# Nanobody substitutions against an archaeal CooT protein

The target is a CooT family nickel-binding protein from Archaea. The modelled binding site spans several β-strands and a neighbouring glutamate-rich loop.

Target sequence: MCEFVVYLEEKGSKEREVVTREVIKAKKRDGKTVLMDASGNVTQVEHASIEVVDTLMQELVLRKER

Starting binder, a 119-residue nanobody (VHH): QVQLVESGGGLVQAGGSLRLSCAASGSISDILKSGWYRQAPGKQRELVATIASSGSTNYADSVKGRFTISRDNAKNTVYLQMNSLKPEDTAVYYCRHYIFQSRTLRDYWGQGTQVTVSS

Folding the sequences together gives this model.
């Protein structure tokens, strides 16, 4: 199963924080990034967009839009 | 809802110290990361320091060795200890918390507190 670790990366910083794990679906809705894990649990991140999709490392990187 | 209360700013002589505090209250499941930012007149807001829930810290080069960020998880409060202050540190300082409310992550900003360092 292609499951992704989702990071949040702040503008102006190289550091990233884990938001959630085992994500199988991500979409943008109403100014939010909506993440669903393999168990069907939903996590939302307000005012963030997907900056990087790395299928080799199975990582998604979100960046705050503001 | 979440409210942030900043305190600790003011006027201080060069070489002095100030300690900023920023308490988050309200409906909070967890705080992923907290930080301090500053904006001097005519400049863009810049990162000063961050602290993650893991305890990992990050500092702007201009403040390393002089400023220390810390947090009190029980009080949902982030602190900035500012030592050896310089006139160049004069700015409005803003705290920021990245907060989970249930399963929604949202960032919150303080209203800002003025720090003025006189020569």
């Amino acid at each position: 199963m292609c499951e992704f670790v989702v990071y949040l990366e702040e503008k102006g910083s190289k550091e990233r924080e884990v938001v959630t794990r085992e994500v199988i679906k991500a979409k943008k809705r109403d100014g939010k990034t909506v993440l669903m894990d393999a168990s069907g649990n939903v996590t939302q991140v307000e005012h963030a967009s997907i900056e990087v999709v790395d299928t080799l490392m199975q990582e998604l990187v979100l960046r705050k839009e503001r | 809802q979440v409210q942030l209360v900043e305190s600790g700013g003011g006027l201080v002589q060069a070489g002095g110290s100030l300690r900023l505090s920023c308490a988050a209250s309200g409906s909070i499941s967890d705080i992923l990361k907290s930080g301090w930012y500053r904006q001097a007149p005519g400049k863009q807001r810049e990162l000063v320091a961050t602290i993650a829930s893991s305890g990992s810290t990050n500092y702007a080069d201009s403040v390393k060795g002089r400023f220390t960020i810390s947090r009190d998880n029980a009080k949902n409060t982030v602190y900035l200890q500012m030592n050896s202050l310089k006139p160049e540190d004069t700015a409005v300082y803003y705290c920021r918390h990245y907060i989970f409310q249930s399963r929604t992550l949202r960032d919150y900003w303080g209203q800002g507190t003025q720090v003025t360092v006189s020569s």

All structures and binding outcomes here come from computation, and none has been measured. Residues are numbered sequentially along each chain, without an antibody numbering scheme. Each round modifies the current lead, the best design up to that point, and every substitution is in the binder.

## Round 1: D107S

D107S moves predicted binding downward. In the starting design, CDR3 residue D107 rests against target K64 and forms a salt bridge with it. The uncharged serine only grazes that lysine, so the lost charge pair is the likely cost. D107 stays.

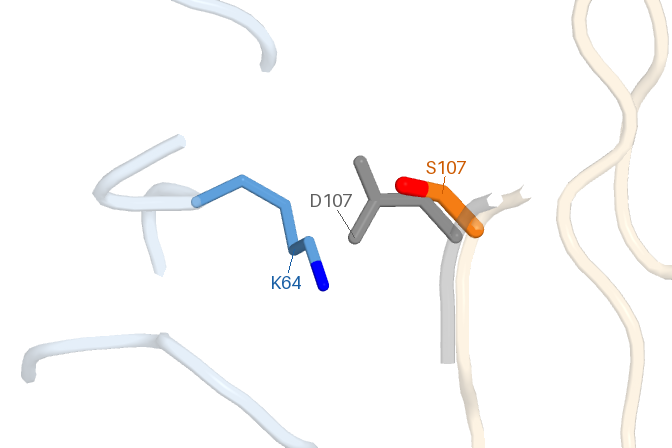
D107S beside target K64, with the old side chain in gray, the new one in orange and the target in blue. These views use one predicted model apiece and draw its polar contacts as dashes; some don't hold up in repeat predictions, and the text doesn't count them.

## Round 2: T50S+R106Y

With T50S+R106Y, computed affinity is diminished versus the current lead. In CDR2, S50 loses threonine's faint contact with target E10. In CDR3, Y106 still lies against target E46 but cannot replace arginine's salt bridge, and binder T104 also loses touch with E46. Either substitution could be responsible, and neither is kept.

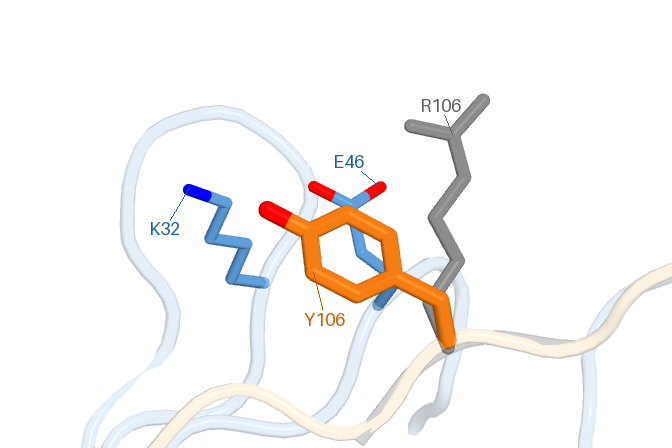
R106Y with target K32 and E46.

## Round 3: A52L

Carrying A52L, the binder is expected to bind less readily. The CDR2 alanine hardly reaches target E17, whereas leucine presses against both E15 and E17. Binder T50 and S53 gain hydrogen bonds to these glutamates, while binder K33 stops packing against E17. The contacts, mostly gains, do not explain the decline. A52 stays.

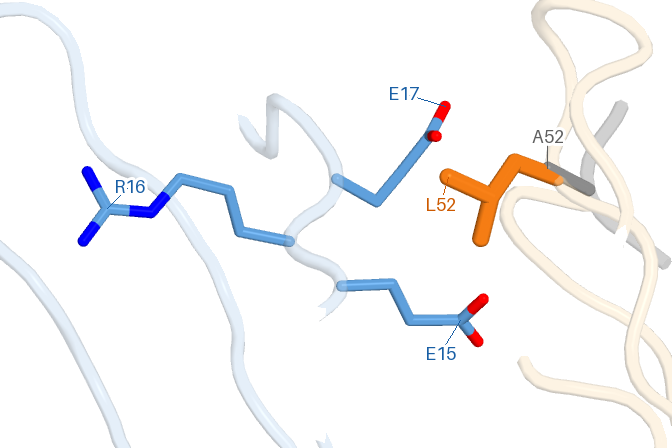
A52L with target E15, R16 and E17.

## Round 4: L32Y+K33R

L32Y+K33R makes the nanobody a stronger predicted binder. In CDR1, L32 contacts only target E17, while Y32 spreads over L8, E17, V18 and V19 and hydrogen-bonds to the E17 backbone. R33 preserves lysine's salt bridge with target E10 and adds a hydrogen bond to the L8 backbone. Covering nonpolar side chains with a ring plausibly helps, although this round cannot separate the substitutions. Both enter the current lead.

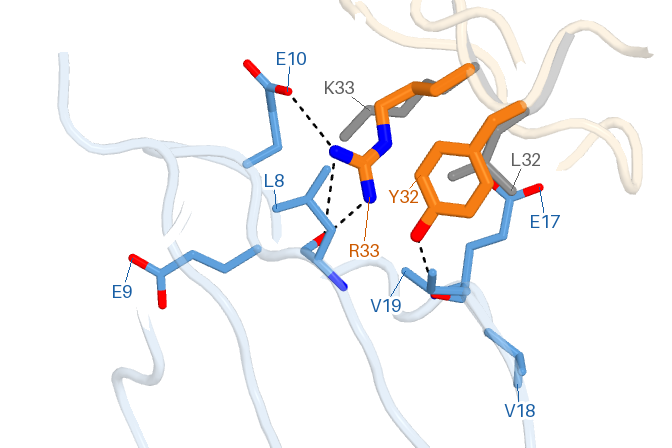
L32Y+K33R with target L8, E10, E17, V18 and V19.

## Round 5: T57I

T57I is predicted to come out ahead of the current lead. CDR2 residue T57 only brushes target E15, and isoleucine makes no lasting target contact, so direct contacts do not explain the gain. The effect may be indirect: binder R33 gains a salt bridge with target E15, and binder A52 settles against the same glutamate. I57 is carried forward.

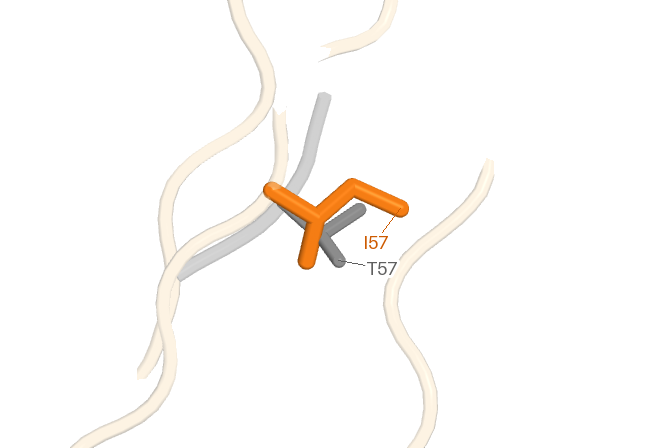
T57I, with no target residue near enough to draw.

## Round 6: S56R+D107S

S56R+D107S sends predicted binding sharply downward. R56 replaces a marginal contact at target E15 with a salt bridge to E17, but binder S53 loses its hydrogen bond there. S107 again gives up the salt bridge with target K64. The new charge pair apparently cannot offset the losses, and both substitutions are dropped.

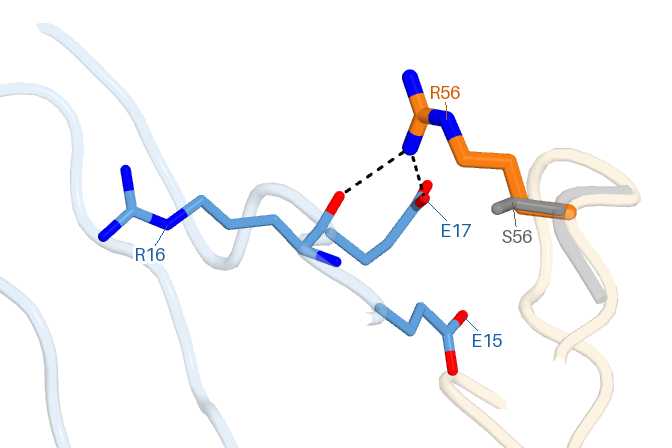
S56R with target E15, R16 and E17.

## Round 7: Y32L+S56D

Computed affinity with Y32L+S56D is greatly diminished versus the current lead. Leucine shrinks the broad footprint of Y32 to target E17 alone. D56, replacing a neutral serine, brings negative charge close to target E15 and E17. Lost packing and repulsion probably both contribute, and the current lead stands.

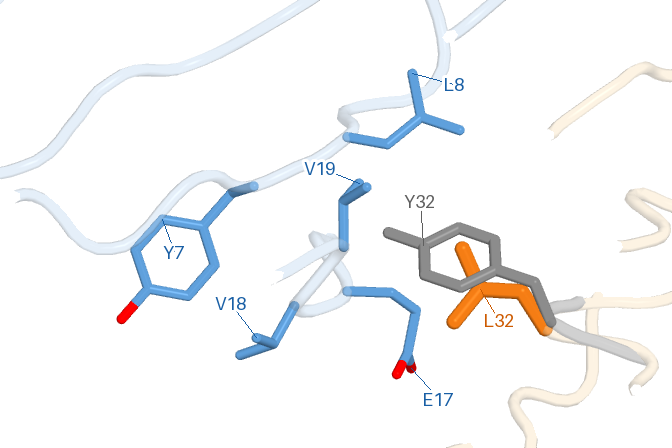
Y32L with target Y7, L8, E17, V18 and V19.

## Round 8: Y32F+R33K

Carrying Y32F+R33K, the binder is expected to bind about as before. F32 covers the same target residues as tyrosine without its hydrogen bonds to the backbone. K33 keeps the salt bridge with target E10 but loses arginine's links to L8 and E15. The ring at binder position 32 seems to matter more than its hydroxyl. The current lead is unchanged.

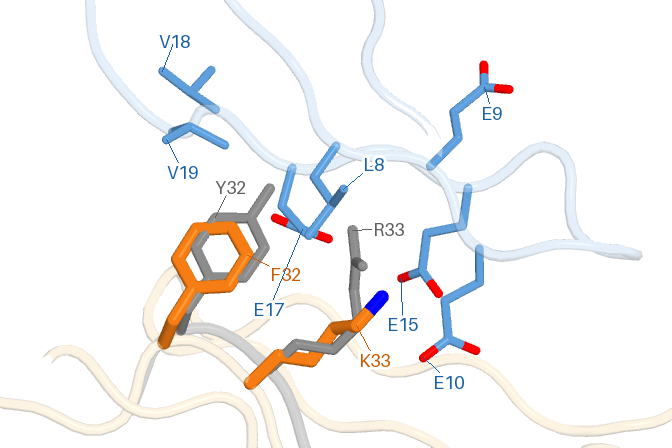
Y32F+R33K with target L8, E10, E15, E17, V18 and V19.

## Round 9: R106K

R106K renders the nanobody a weaker predicted binder. Lysine retains the positive charge and still lies against target E46, yet the salt bridge disappears, as it does with tyrosine. Arginine's longer reach and broad guanidinium group may be what allow this pairing. R106 stays.

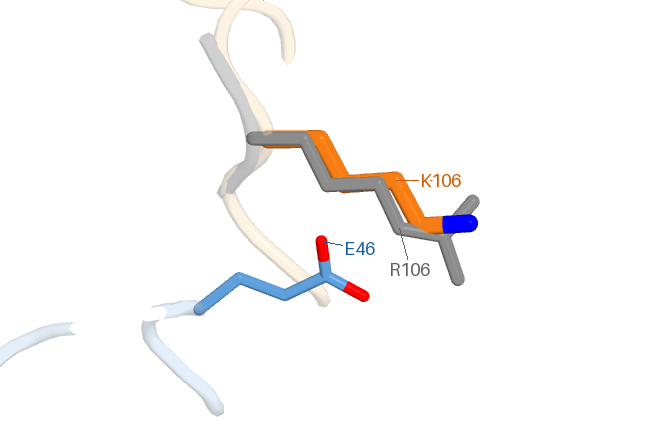
R106K with target E46.

## Round 10: R33K

R33K alone is predicted to finish about level with the current lead. Lysine again holds target E10 while giving up the E15 salt bridge and the L8 backbone hydrogen bond, so those extras appear dispensable. This also points to L32Y as the main contributor in round 4. R33 remains.

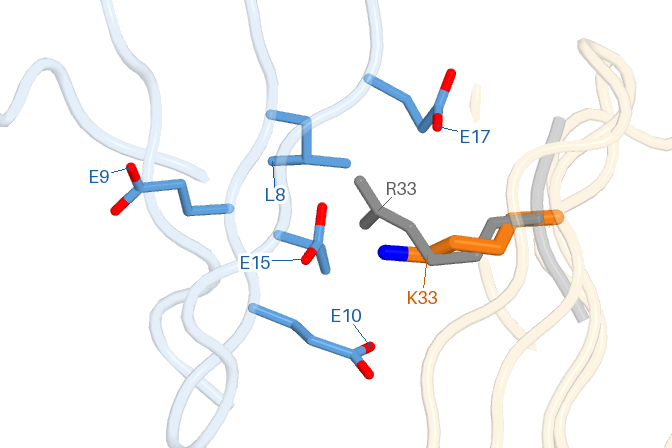
R33K with target L8, E10, E15 and E17.

## Round 11: T50S+F100Y

With T50S+F100Y, predicted binding falls steeply. Both original residues only skim the target. S50 now hydrogen-bonds to target E10, and Y100 in CDR3 to the target V19 backbone, while binder A52 and N58 lose their packing against target E15 and S13, respectively. These changes do not readily explain so large a drop. Neither substitution is kept.

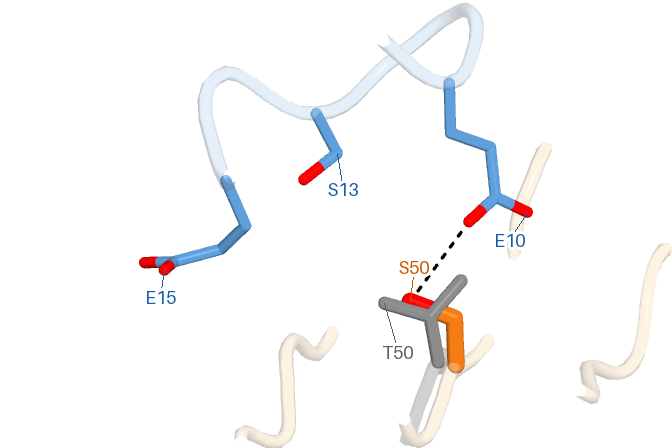
T50S with target E10, S13 and E15.

## Round 12: S53N+S54H

S53N+S54H leaves computed affinity below that of the current lead. Both CDR2 serines hydrogen-bond to target E17, S54 through its backbone as well as its side chain. N53 scarcely reaches that glutamate, and H54 has no stable target contact. Losing this hold on E17 is a plausible cause, and both serines remain in the current lead.

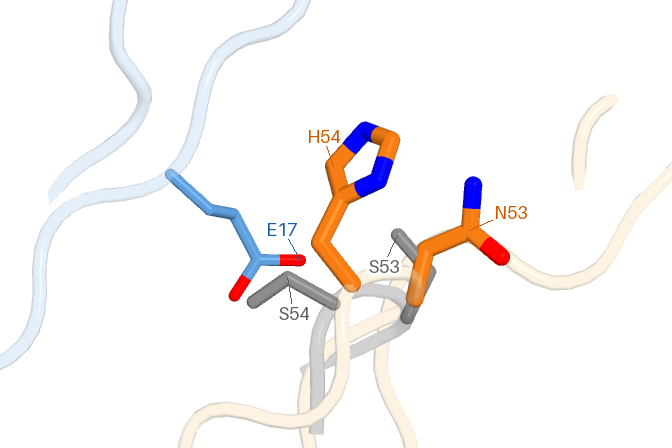
S53N+S54H with target E17.

## Round 13: R33Y

With R33Y, the binder is expected to bind far less readily. Arginine pairs with target E10 and E15, but the tyrosine variant cannot be placed reliably on the target, so its contacts are unknown. Since lysine is tolerated, removing the positive charge beside E10 is the likely problem, perhaps compounded by the ring's bulk. R33 stays.

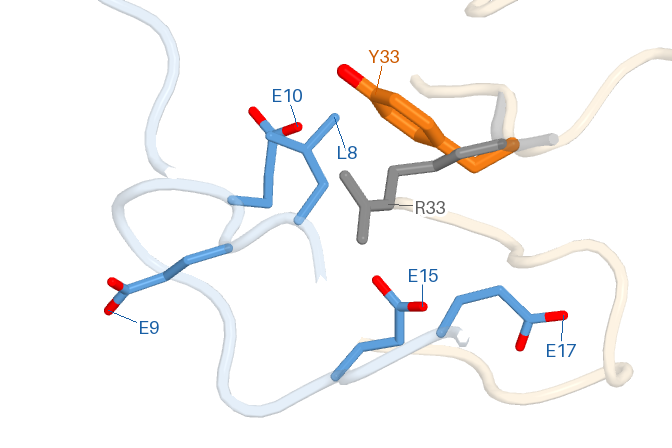
R33Y laid onto the earlier design's pose, with target L8, E10, E15 and E17.

## Round 14: D30S+S53I

D30S+S53I strengthens the nanobody's predicted binding. I53 trades serine's hydrogen bond with target E17 for packing against it. Position 30 in CDR1 has no persistent target contact before or after, although removing a negative charge could ease the approach to an acidic site. Neither substitution can be credited alone, and both join the current lead.

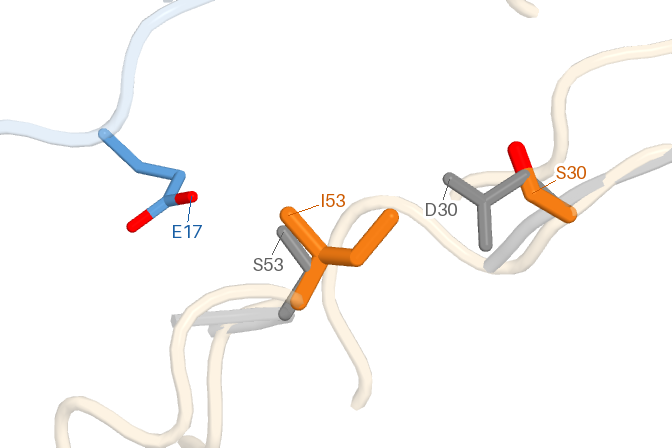
D30S+S53I with target E17.

## Round 15: Y98F+L105F

Y98F+L105F is predicted to land far behind the current lead. In CDR3, F98 still packs against target L8 and K64 but lacks the hydroxyl that bonds to E10, and binder Y37 loses its E10 hydrogen bond too. F105 preserves leucine's contacts and adds target T43. Poorer hydrogen bonding around E10 or crowding by the larger F105 could explain the drop. Both are discarded.

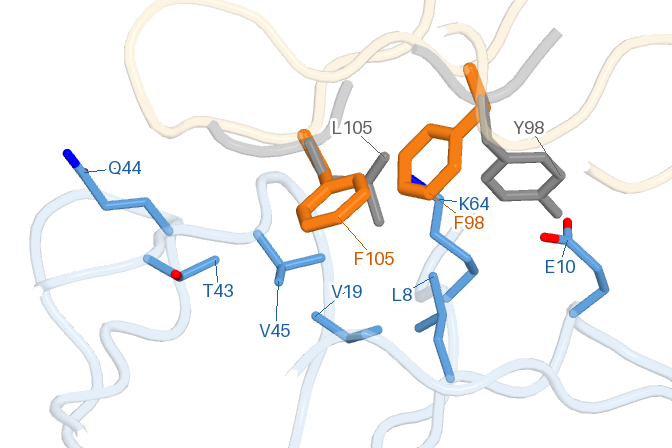
Y98F+L105F with target L8, E10, V19, T43, V45 and K64.

## Round 16: N58S+T104L

N58S+T104L leaves predicted binding essentially unmoved. In CDR2, S58 sits more closely against target S13 and E15 than asparagine does and hydrogen-bonds to the K14 backbone. In CDR3, L104 loses threonine's hydrogen bond to target Q44 and swaps packing against E46 for target K32. The effects may cancel or each be small. Neither substitution is carried forward.

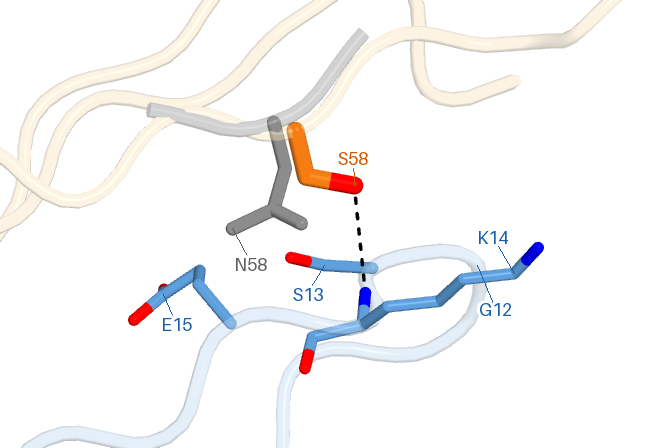
N58S with target G12, S13, K14 and E15.

## Round 17: R33G+R103Y

Computed affinity with R33G+R103Y is far below that of the current lead. Glycine removes the side chain that pairs with target E10 and E15, while tyrosine replaces a CDR3 arginine running along target V42, T43 and Q44. No trustworthy complex emerges, so the new contacts are unknown. The result fits a need for positive charge at position 33, though R103Y may contribute. Both are dropped.

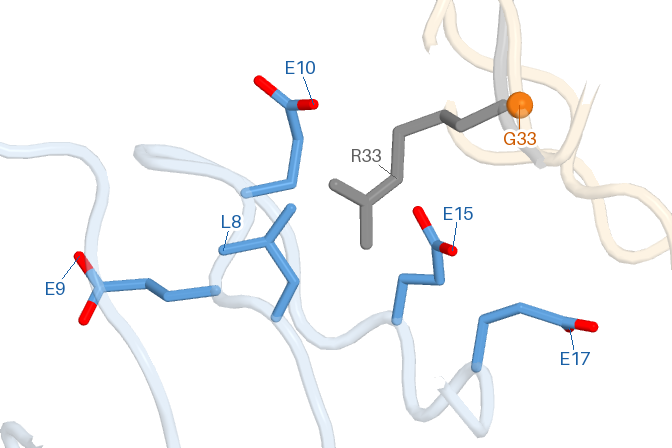
R33G laid onto the earlier design's pose, with target L8, E10, E15 and E17.

## Final design: D30S+L32Y+K33R+S53I+T57I

The best design overall comes from round 14. Its predicted binding is far better than that of the starting nanobody, and its interface is modelled with confidence.

Final sequence: QVQLVESGGGLVQAGGSLRLSCAASGSISSIYRSGWYRQAPGKQRELVATIAISGSINYADSVKGRFTISRDNAKNTVYLQMNSLKPEDTAVYYCRHYIFQSRTLRDYWGQGTQVTVSS

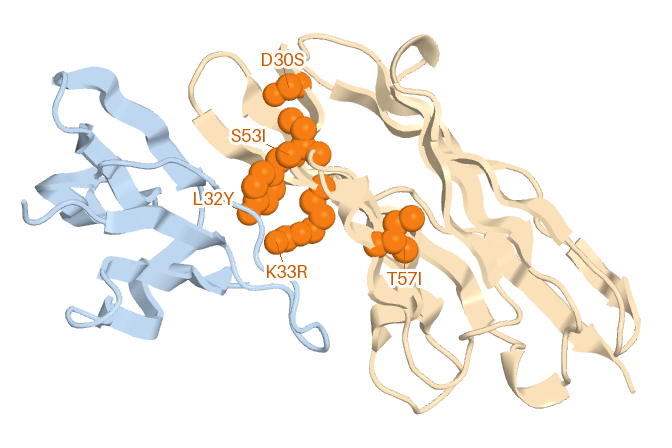
The final complex, with the target in pale blue, the binder in pale orange and the side chains that differ from the start as orange spheres.

## What this target wants from a binder

The predictions favor arginine or lysine at binder position 33 to pair with target E10, with binder Y37 and Y98 supplying hydrogen bonds to the same glutamate. At position 32 they favor an aromatic ring, tyrosine or phenylalanine, lying over target L8, E17, V18 and V19.

In CDR3, the favored designs pair the backbone of R103 and L105 with the target strand at Q44 and E46. They need arginine at 106 for target E46 and keep aspartate at 107 for target K64. In CDR2, they have a small alanine at 52, a serine at 54 bonded to target E17, and isoleucine at 57. I53 is favored in combination with S30.

The predictions argue against an uncharged residue at 33, leucine at 52, lysine at 106 and serine at 107. Paired substitutions give less certain warnings against an acid at 56, serine at 50 and loss of the Y98 hydroxyl. Added contacts alone are a poor guide, since several variants gain them while predicted binding falls.